The target is an SMI1/KNR4 family protein from Pseudomonadota.

Target sequence: MSNIFLYNLPILPNGFAFPKSYVDTVKNNNIIHIEPWSFLCQDIGMSLSYYGSMLIKYTNHPLIPFAIANDQSGFFNDGYIILACFDGNDTSGDPKVYFHDYGYNGEEPSWENRYHLDNFLTWFELAKAESAQYKAERSELDLVKY

Starting binder sequence: NNPVTEILELIAELRQTGKISAQERHEFIKELGEIVRRLQQAEDEDEREEAQEAMDDLIDRLEERRNR

Here is the predicted structure of the unmutated complex.
């Protein structure tokens, strides 16, 4: 059992609701192991800090960060932080997932052209596959170093 | 009640009543998160005290805006 912060306070965009699939996933305390991804709901300070940062950056299109990859080994995303965020303008109850990549230095695309995933479950399957690949690469590197 | 919850409710109240701008609300949310991280990560009493002082200052600034 751990306390989780689901932004159930008056700071969420009007009409936004966390998808049931996400809520069910993070309330399952047994297995949330998708390194290098971790769920932000386990850390209220990081949740609020990154949410505030996204609100400042994307003033008219609020992004609600729910997962972070901050890979100190450098294998994932060259060690740059990347956030997975719900689309705060998506009121469907199963919002799209956008990313904010602190390593990106190109021009920001329009929202119509910005990469996104259909919903949390789509992201979660990709995150699990990425995690499996990440863990395999880490294990292989450790063997070579010995 | 959770003090962070009370502060977030105050930020929301100030925005709803027009006493802070949308930009100021975003900055207050970010600042609150950063202070909470400092409290969680404090390694000694000096760091904890500095983070607590930052929290007290944030609360004072929010209450000052409420009273304008």
């Amino acid at each position: 059992m751990s306390n989780i912060f689901l932004y159930n306070l008056p700071i969420l965009p009007n009409g936004f609701a966390f998808p049931k699939s996400y809520v069910d996933t993070v309330k399952n305390n047994n297995i949330i192991h998708i390194e290098p991804w971790s769920f932000l709901c386990q850390d209220i300070g990081m949740s609020l800090s990154y949410y505030g940062s996204m609100l400042i950056k994307y003033t008219n299109h609020p992004l609600i960060p729910f997962a972070i990859a901050n890979d100190q080994s450098g294998f994932f995303n060259d060690g740059y932080i990347i956030l997975a965020c719900f689309d705060g303008n998506d009121t469907s109850g199963d919002p799209k997932v956008y990313f904010h990549d602190y390593g990106y230095n190109g021009e920001e695309p329009s929202w119509e052209n910005r990469y996104h995933l259909d919903n949390f479950l789509t992201w979660f399957e990709l995150a699990k596959a990425e995690s499996a690949q990440y863990k395999a690469e880490r294990s292989e590197l450790d063997l070579v170093k010995y | 009640n959770n003090p962070v919850t009370e502060i977030l409710e105050l930020i929301a109240e100030l925005r709803q009543t027009g006493k802070i701008s949308a930009q100021e609300r975003h900055e207050f949310i970010k600042e609150l998160g950063e202070i909470v991280r400092r409290l969680q990560q404090a390694e000694d009493e000096d760091e904890r005290e500095e983070a607590q002082e930052a929290m007290d200052d944030l609360i004072d600034r929010l209450e000052e805006r409420r009273n304008r």

All structures and outcomes here are computed predictions, and none has been tested by experiment.

## Step 1: K30A and R37M

Do K30A and R37M leave the binder better or worse off? Predicted binding is far worse. The binder's K30 rests against target G52 and I56, while alanine reaches only G52. Methionine keeps R37's contacts with target G45 and M46. Both replacements remove a positive charge, and this pair cannot show which is responsible.

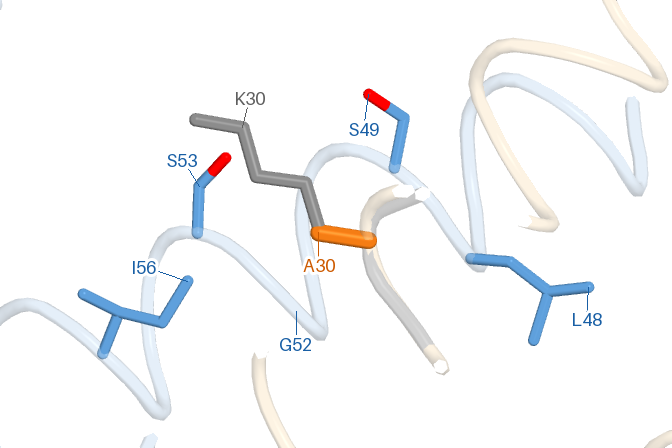
K30A near target G52 and I56, with the old side chain gray, the new one orange and target residues blue. Throughout, dashed lines are the polar contacts of just the one model drawn; only those that persist from model to model count as bonds in the text.

## Step 2: H26L and Q40N

Are H26L and Q40N a gain, a loss or neutral? A large predicted loss. H26 lies against target L55 and hydrogen-bonds to its backbone, while Q40 only grazes target D43, I44 and G45. After the replacements, the binder cannot be placed with confidence, so there are no reliable new contacts to interpret.

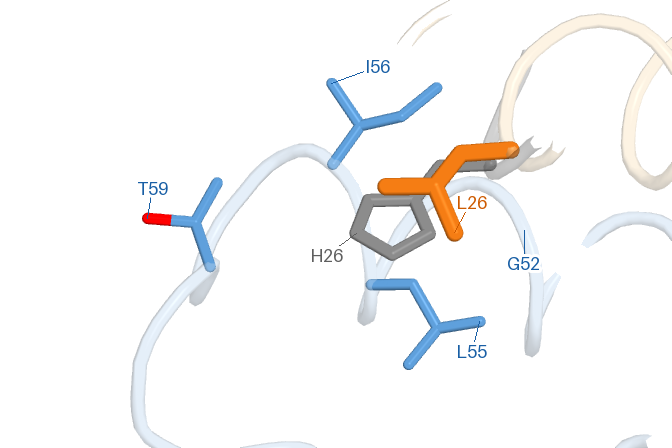
H26L beside target G52, L55 and I56.

## Step 3: R25F and E34Q

Would R25F with E34Q be a gain or a loss? A large gain in predicted binding. Arginine's hydrogen bond to the backbone of target I11 gives way to a phenyl ring packed against that residue. Position 34 brushes target S49 as before, and the binder's E9 and K30 pick up target L9 and S53 respectively. Covering a hydrophobic isoleucine plausibly helps, though E34Q may contribute. Both replacements enter the working design.

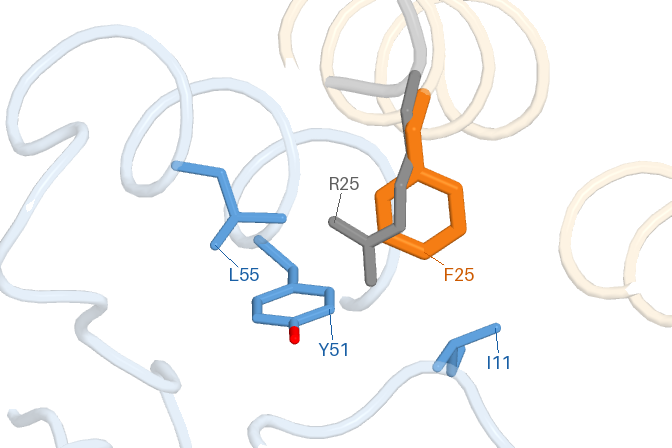
R25F with target I11, Y51 and L55.

## Step 4: Q34Y and Q40L

Is binding better or worse with Q34Y and Q40L? Far worse, the prediction says. Tyrosine presses against target S49, which glutamine only skims, while leucine loses Q40's faint contact with target D43 and G45. Hydrophobic groups may suit these polar surroundings poorly, but the contacts do not explain so large a drop.

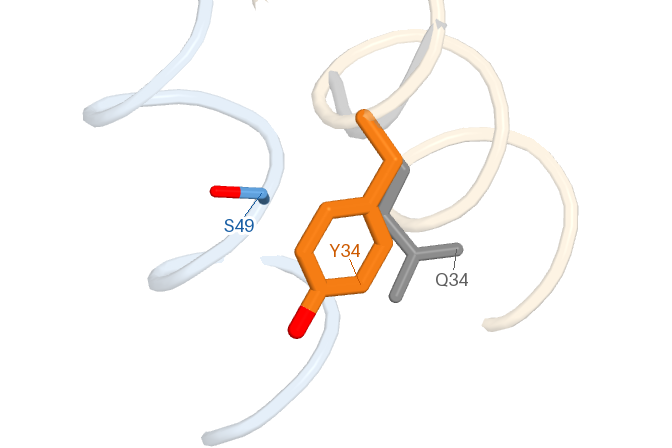
Q34Y next to target S49.

## Step 5: L8Y and F25D

Do L8Y and F25D count as gain, loss or neutral? A large computed loss. L8 nestles among target F5, L9, I11 and L48, and F25 covers I11. Neither new residue holds a steady contact, the binder shifts, and its T5 and E9 leave target L9. Tyrosine may be too bulky, and charged aspartate is a poor chemical match for isoleucine.

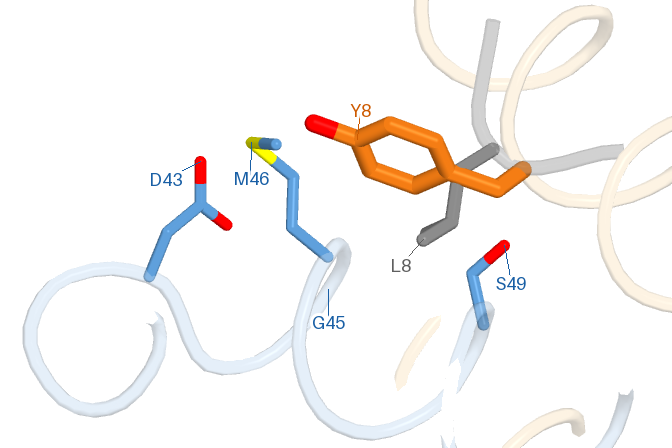
L8Y with target D43, G45, M46 and S49, the old binder laid onto the new pose.

## Step 6: A12S and R37P

Would A12S and R37P bring a gain or a loss? A large predicted loss. Serine keeps alanine's contact with target P10 and adds a hydrogen bond to its backbone. Proline retains R37's contact with target G45 but loses M46. Since proline disrupts helical hydrogen bonding, strain in the binder's second helix is a plausible cause, though untested alone.

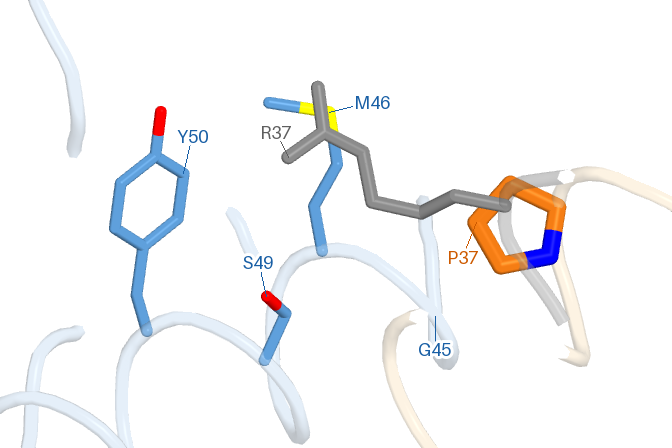
R37P near target G45 and M46.

## Step 7: F25A and Q40M

Do F25A and Q40M tighten or loosen the binder's hold on the target? In the model, they loosen it greatly. Alanine falls short of target I11, and methionine loses Q40's light touch on D43 and G45. The binder's E9 also parts from target L9, and I29 from L48. This fits a need for a large hydrophobic group at 25, although Q40M may share the blame.

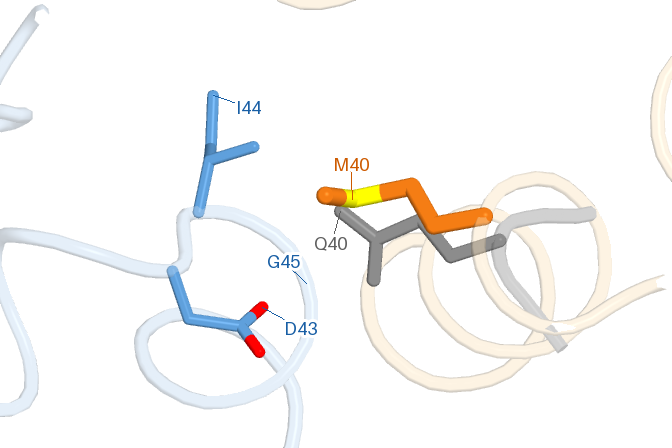
Q40M beside target D43, I44 and G45.

## Step 8: H26G

Is H26G a gain, a loss or neutral? A predicted gain. Glycine gives up histidine's packing and hydrogen bond with target L55, and only skims G52, L55 and I56. The binder's V4 also loses target I44, but F25 now reaches L55. Removing the side chain apparently lets the neighboring ring settle in. H26G joins the working design.

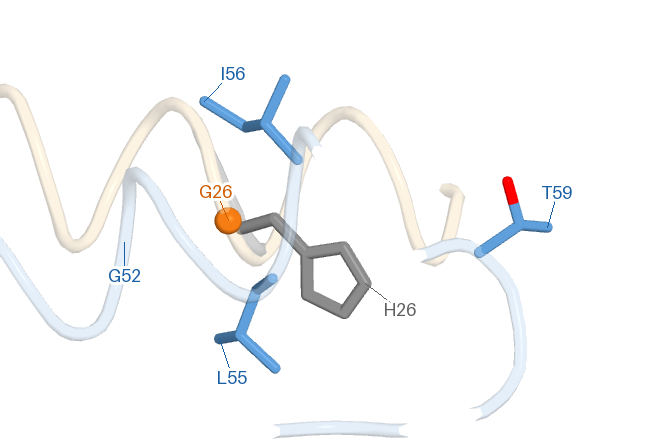
H26G facing target G52, L55 and I56.

## Step 9: E9R and Q40K

Would E9R with Q40K be a gain or a loss? Neither, as predicted binding holds about level. Lysine turns Q40's glancing contact into a salt bridge with target D43, while arginine loses E9's packing against target L9. The effects may cancel, or both may be small.

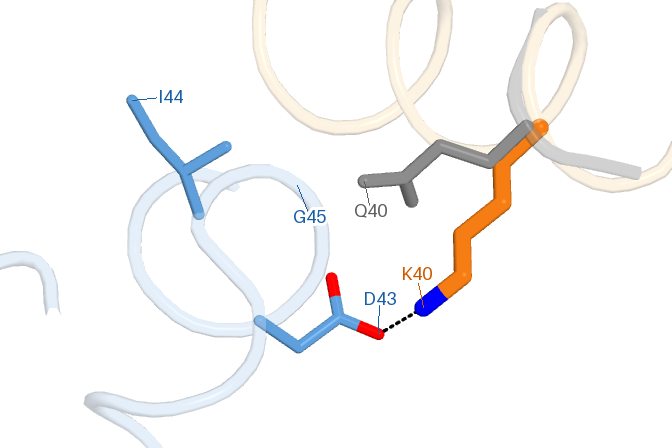
Q40K with target D43, I44 and G45.

## Step 10: G33N

Does the binder fare better or worse with G33N? Far worse, by prediction. G33 sits close enough for its backbone to hydrogen-bond to target S49. With asparagine there, no trustworthy placement of the binder emerges. The helices probably meet too closely here to fit that side chain.

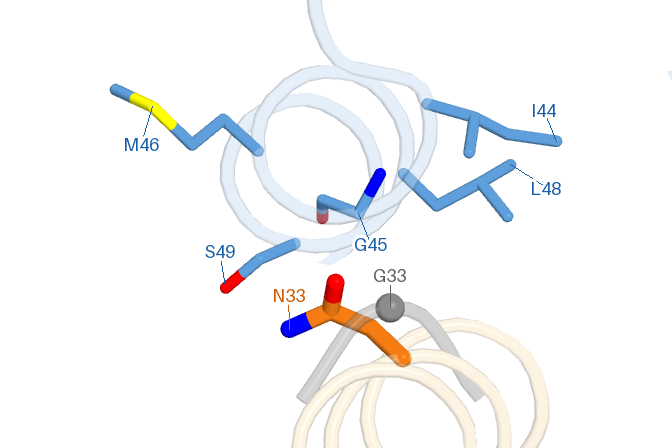
G33N by target G45, L48 and S49.

## Step 11: K30F

Gain, loss or neutral for K30F? Neutral in the model. Lysine stretches across target S49, G52, S53 and I56. Phenylalanine keeps S49 and G52, and the binder's Q34 gains a hydrogen bond to S49. The positive charge at 30 seems dispensable, but the working design keeps K30.

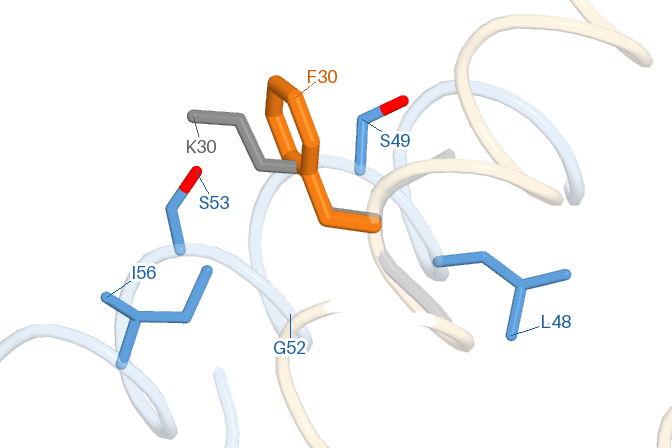
K30F over target S49, G52, S53 and I56.

## Step 12: K30I and L32K

Would K30I and L32K be a gain or a loss? A predicted loss. Isoleucine keeps only target G52 and S53 from K30's footprint, and lysine hardly reaches target L48, where L32 packs. Other contacts reshuffle, with the binder's Q23 taking over from E27 at target I56. Trading hydrophobic packing on L48 for a charge is a likely cost, though K30I may matter too.

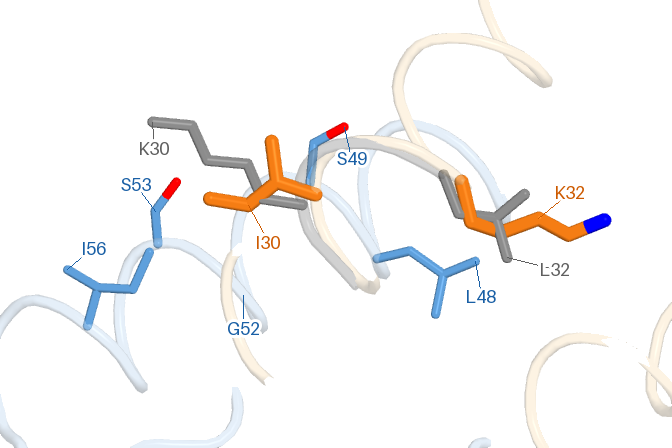
K30I and L32K with target L48, G52, S53 and I56.

## Step 13: I29Y and L32F

Is binding better or worse with I29Y and L32F? It is predicted to be far worse. I29 fits against target L48, Y51 and G52, whereas tyrosine contacts I11 instead. Phenylalanine keeps L32's contact with L48, but the binder's L8 loses target I11 and K30 loses I56. Together, the rings may overcrowd the middle of the interface.

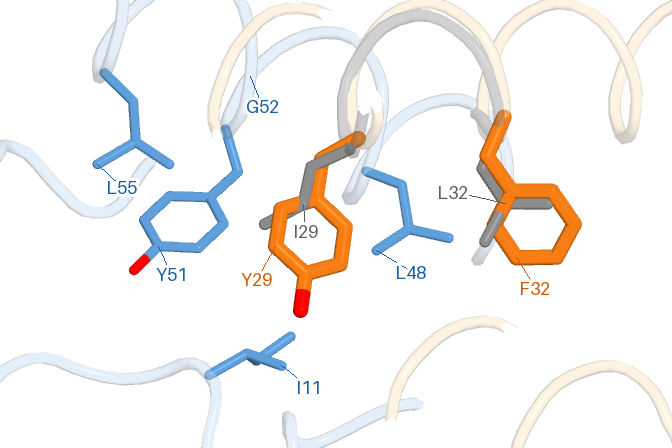
I29Y and L32F among target I11, L48, Y51 and G52.

## Step 14: E27L

Is E27L a gain, a loss or neutral? Computed binding is about unchanged. Glutamate and leucine both lean on target I56. Glutamate's carbon stem may already supply what this contact needs.

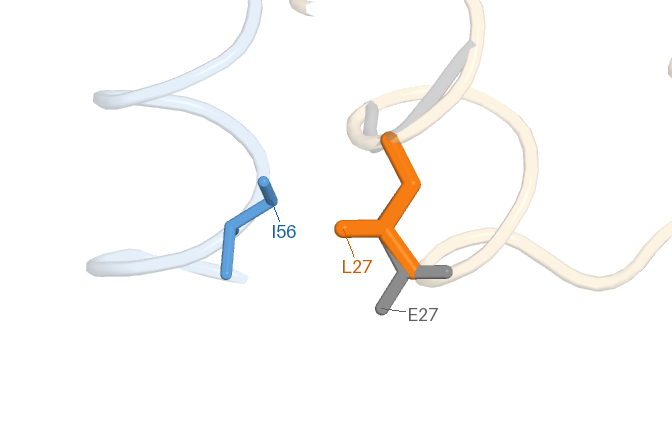
E27L against target I56.

## Step 15: R48L

Would R48L be a gain or a loss? Neither, according to the prediction. The binder's position 48 is on its third helix, and neither arginine nor leucine makes lasting contact with the target, which likely explains the indifference.

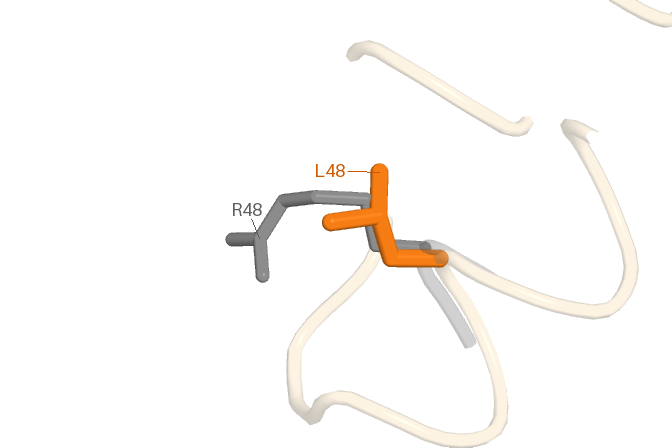
R48L, with no target residue close enough to draw.

## Step 16: L8G and R37A

Do L8G and R37A leave the binder stronger or weaker than the working design? Neither, with predicted binding about equal. L8's packing on target L9, I11 and L48 fades to a brush with L9 and I11. Alanine loses R37's contact with target M46 and just grazes G45. The binder's T5 and E9 leave target L9, E9 finds P10, and K30 loses I56. The contacts do not explain this tolerance, but neither original side chain appears essential.

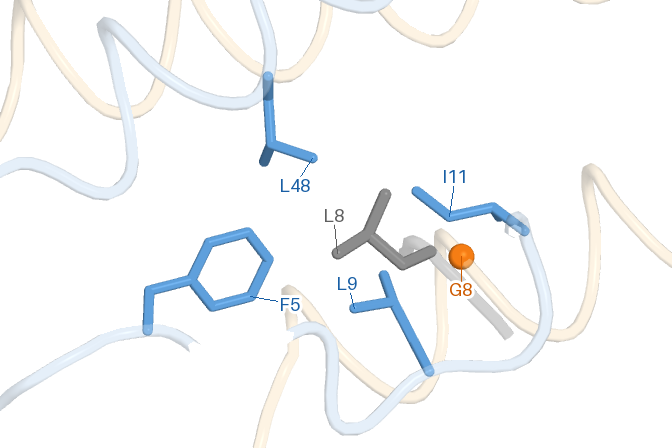
L8G near target F5, L9, I11 and L48.

## Step 17: A12L and R37M

Are A12L and R37M a gain, a loss or neutral? Neutral, as modelled. Leucine extends alanine's contact with target P10 to I11, and methionine matches arginine on G45 and M46. This casts suspicion on K30A in step 1, although both the partner replacement and the working design differ here.

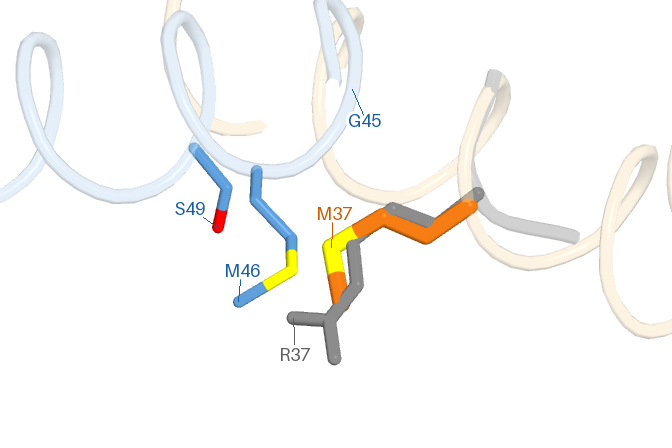
R37M beside target G45 and M46.

## Step 18: A12E and F25W

Would A12E with F25W be a gain or a loss? A loss in predicted binding. Glutamate still meets target P10, and tryptophan still covers I11 and L55, though the binder's E9 loses target L9. The contacts say little about why. The larger ring may fit less well, or a charge may be unwelcome beside P10.

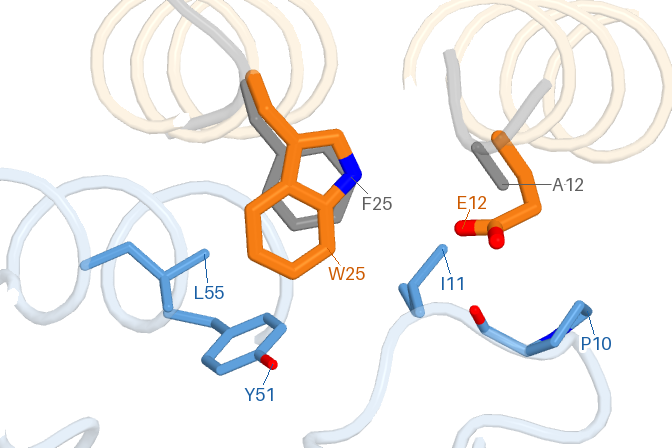
F25W and A12E with target P10, I11 and L55.

## Step 19: K30N

With K30N, does the binder grip the target more firmly or less? Neither, as predicted binding stays about the same. Asparagine keeps target G52, loses I56, and swaps lysine's packing on S49 and S53 for hydrogen bonds to S53 and the backbone of S49. Polar contacts seem able to stand in for packing here, and K30 stays.

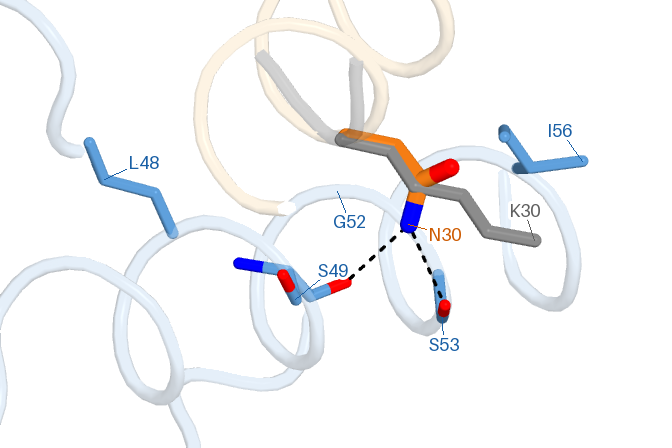
K30N with target S49, G52 and S53.

## What this target wants

The best design comes from step 8. It carries R25F, H26G and E34Q, and is predicted to bind far better than the starting binder.

Final binder sequence: NNPVTEILELIAELRQTGKISAQEFGEFIKELGQIVRRLQQAEDEDEREEAQEAMDDLIDRLEERRNR

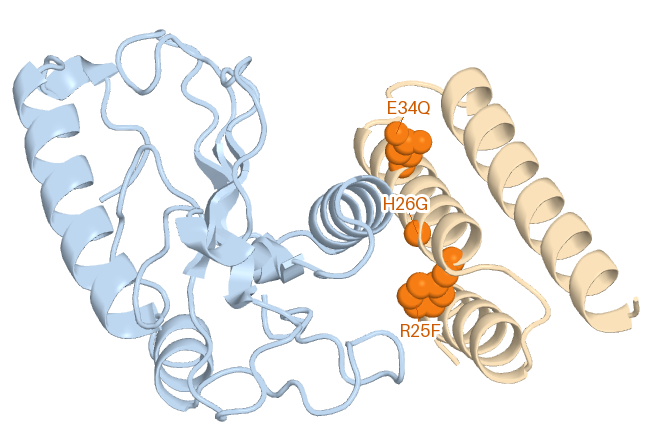
The final complex, with the target pale blue, the binder pale orange and side chains that differ from the start as orange spheres.

The predictions favor a binder whose second helix lies close along the target helix running from I44 to I56. On the binder, they favor phenylalanine at 25 to cover target I11 and L55, with glycine at 26 apparently making room. Medium-sized aliphatic residues suit 29 and 32, against target L48, and glycine at 33 allows a close approach to S49, where Q34 also hydrogen-bonds.

The binder's first helix adds contacts with target L9, P10 and I11, but looks more forgiving. Positions 27, 30 and 37 also accept other side chains without predicted benefit, and a salt bridge from 40 to target D43 brings no clear gain.

The clearest thing to avoid is a side chain such as asparagine at 33. With less certainty, because they come in paired replacements, the predictions also disfavor small, acidic or oversized residues at 25, rings at 29 and 32 together, lysine at 32, hydrophobic residues at 40 and proline within the binding helix.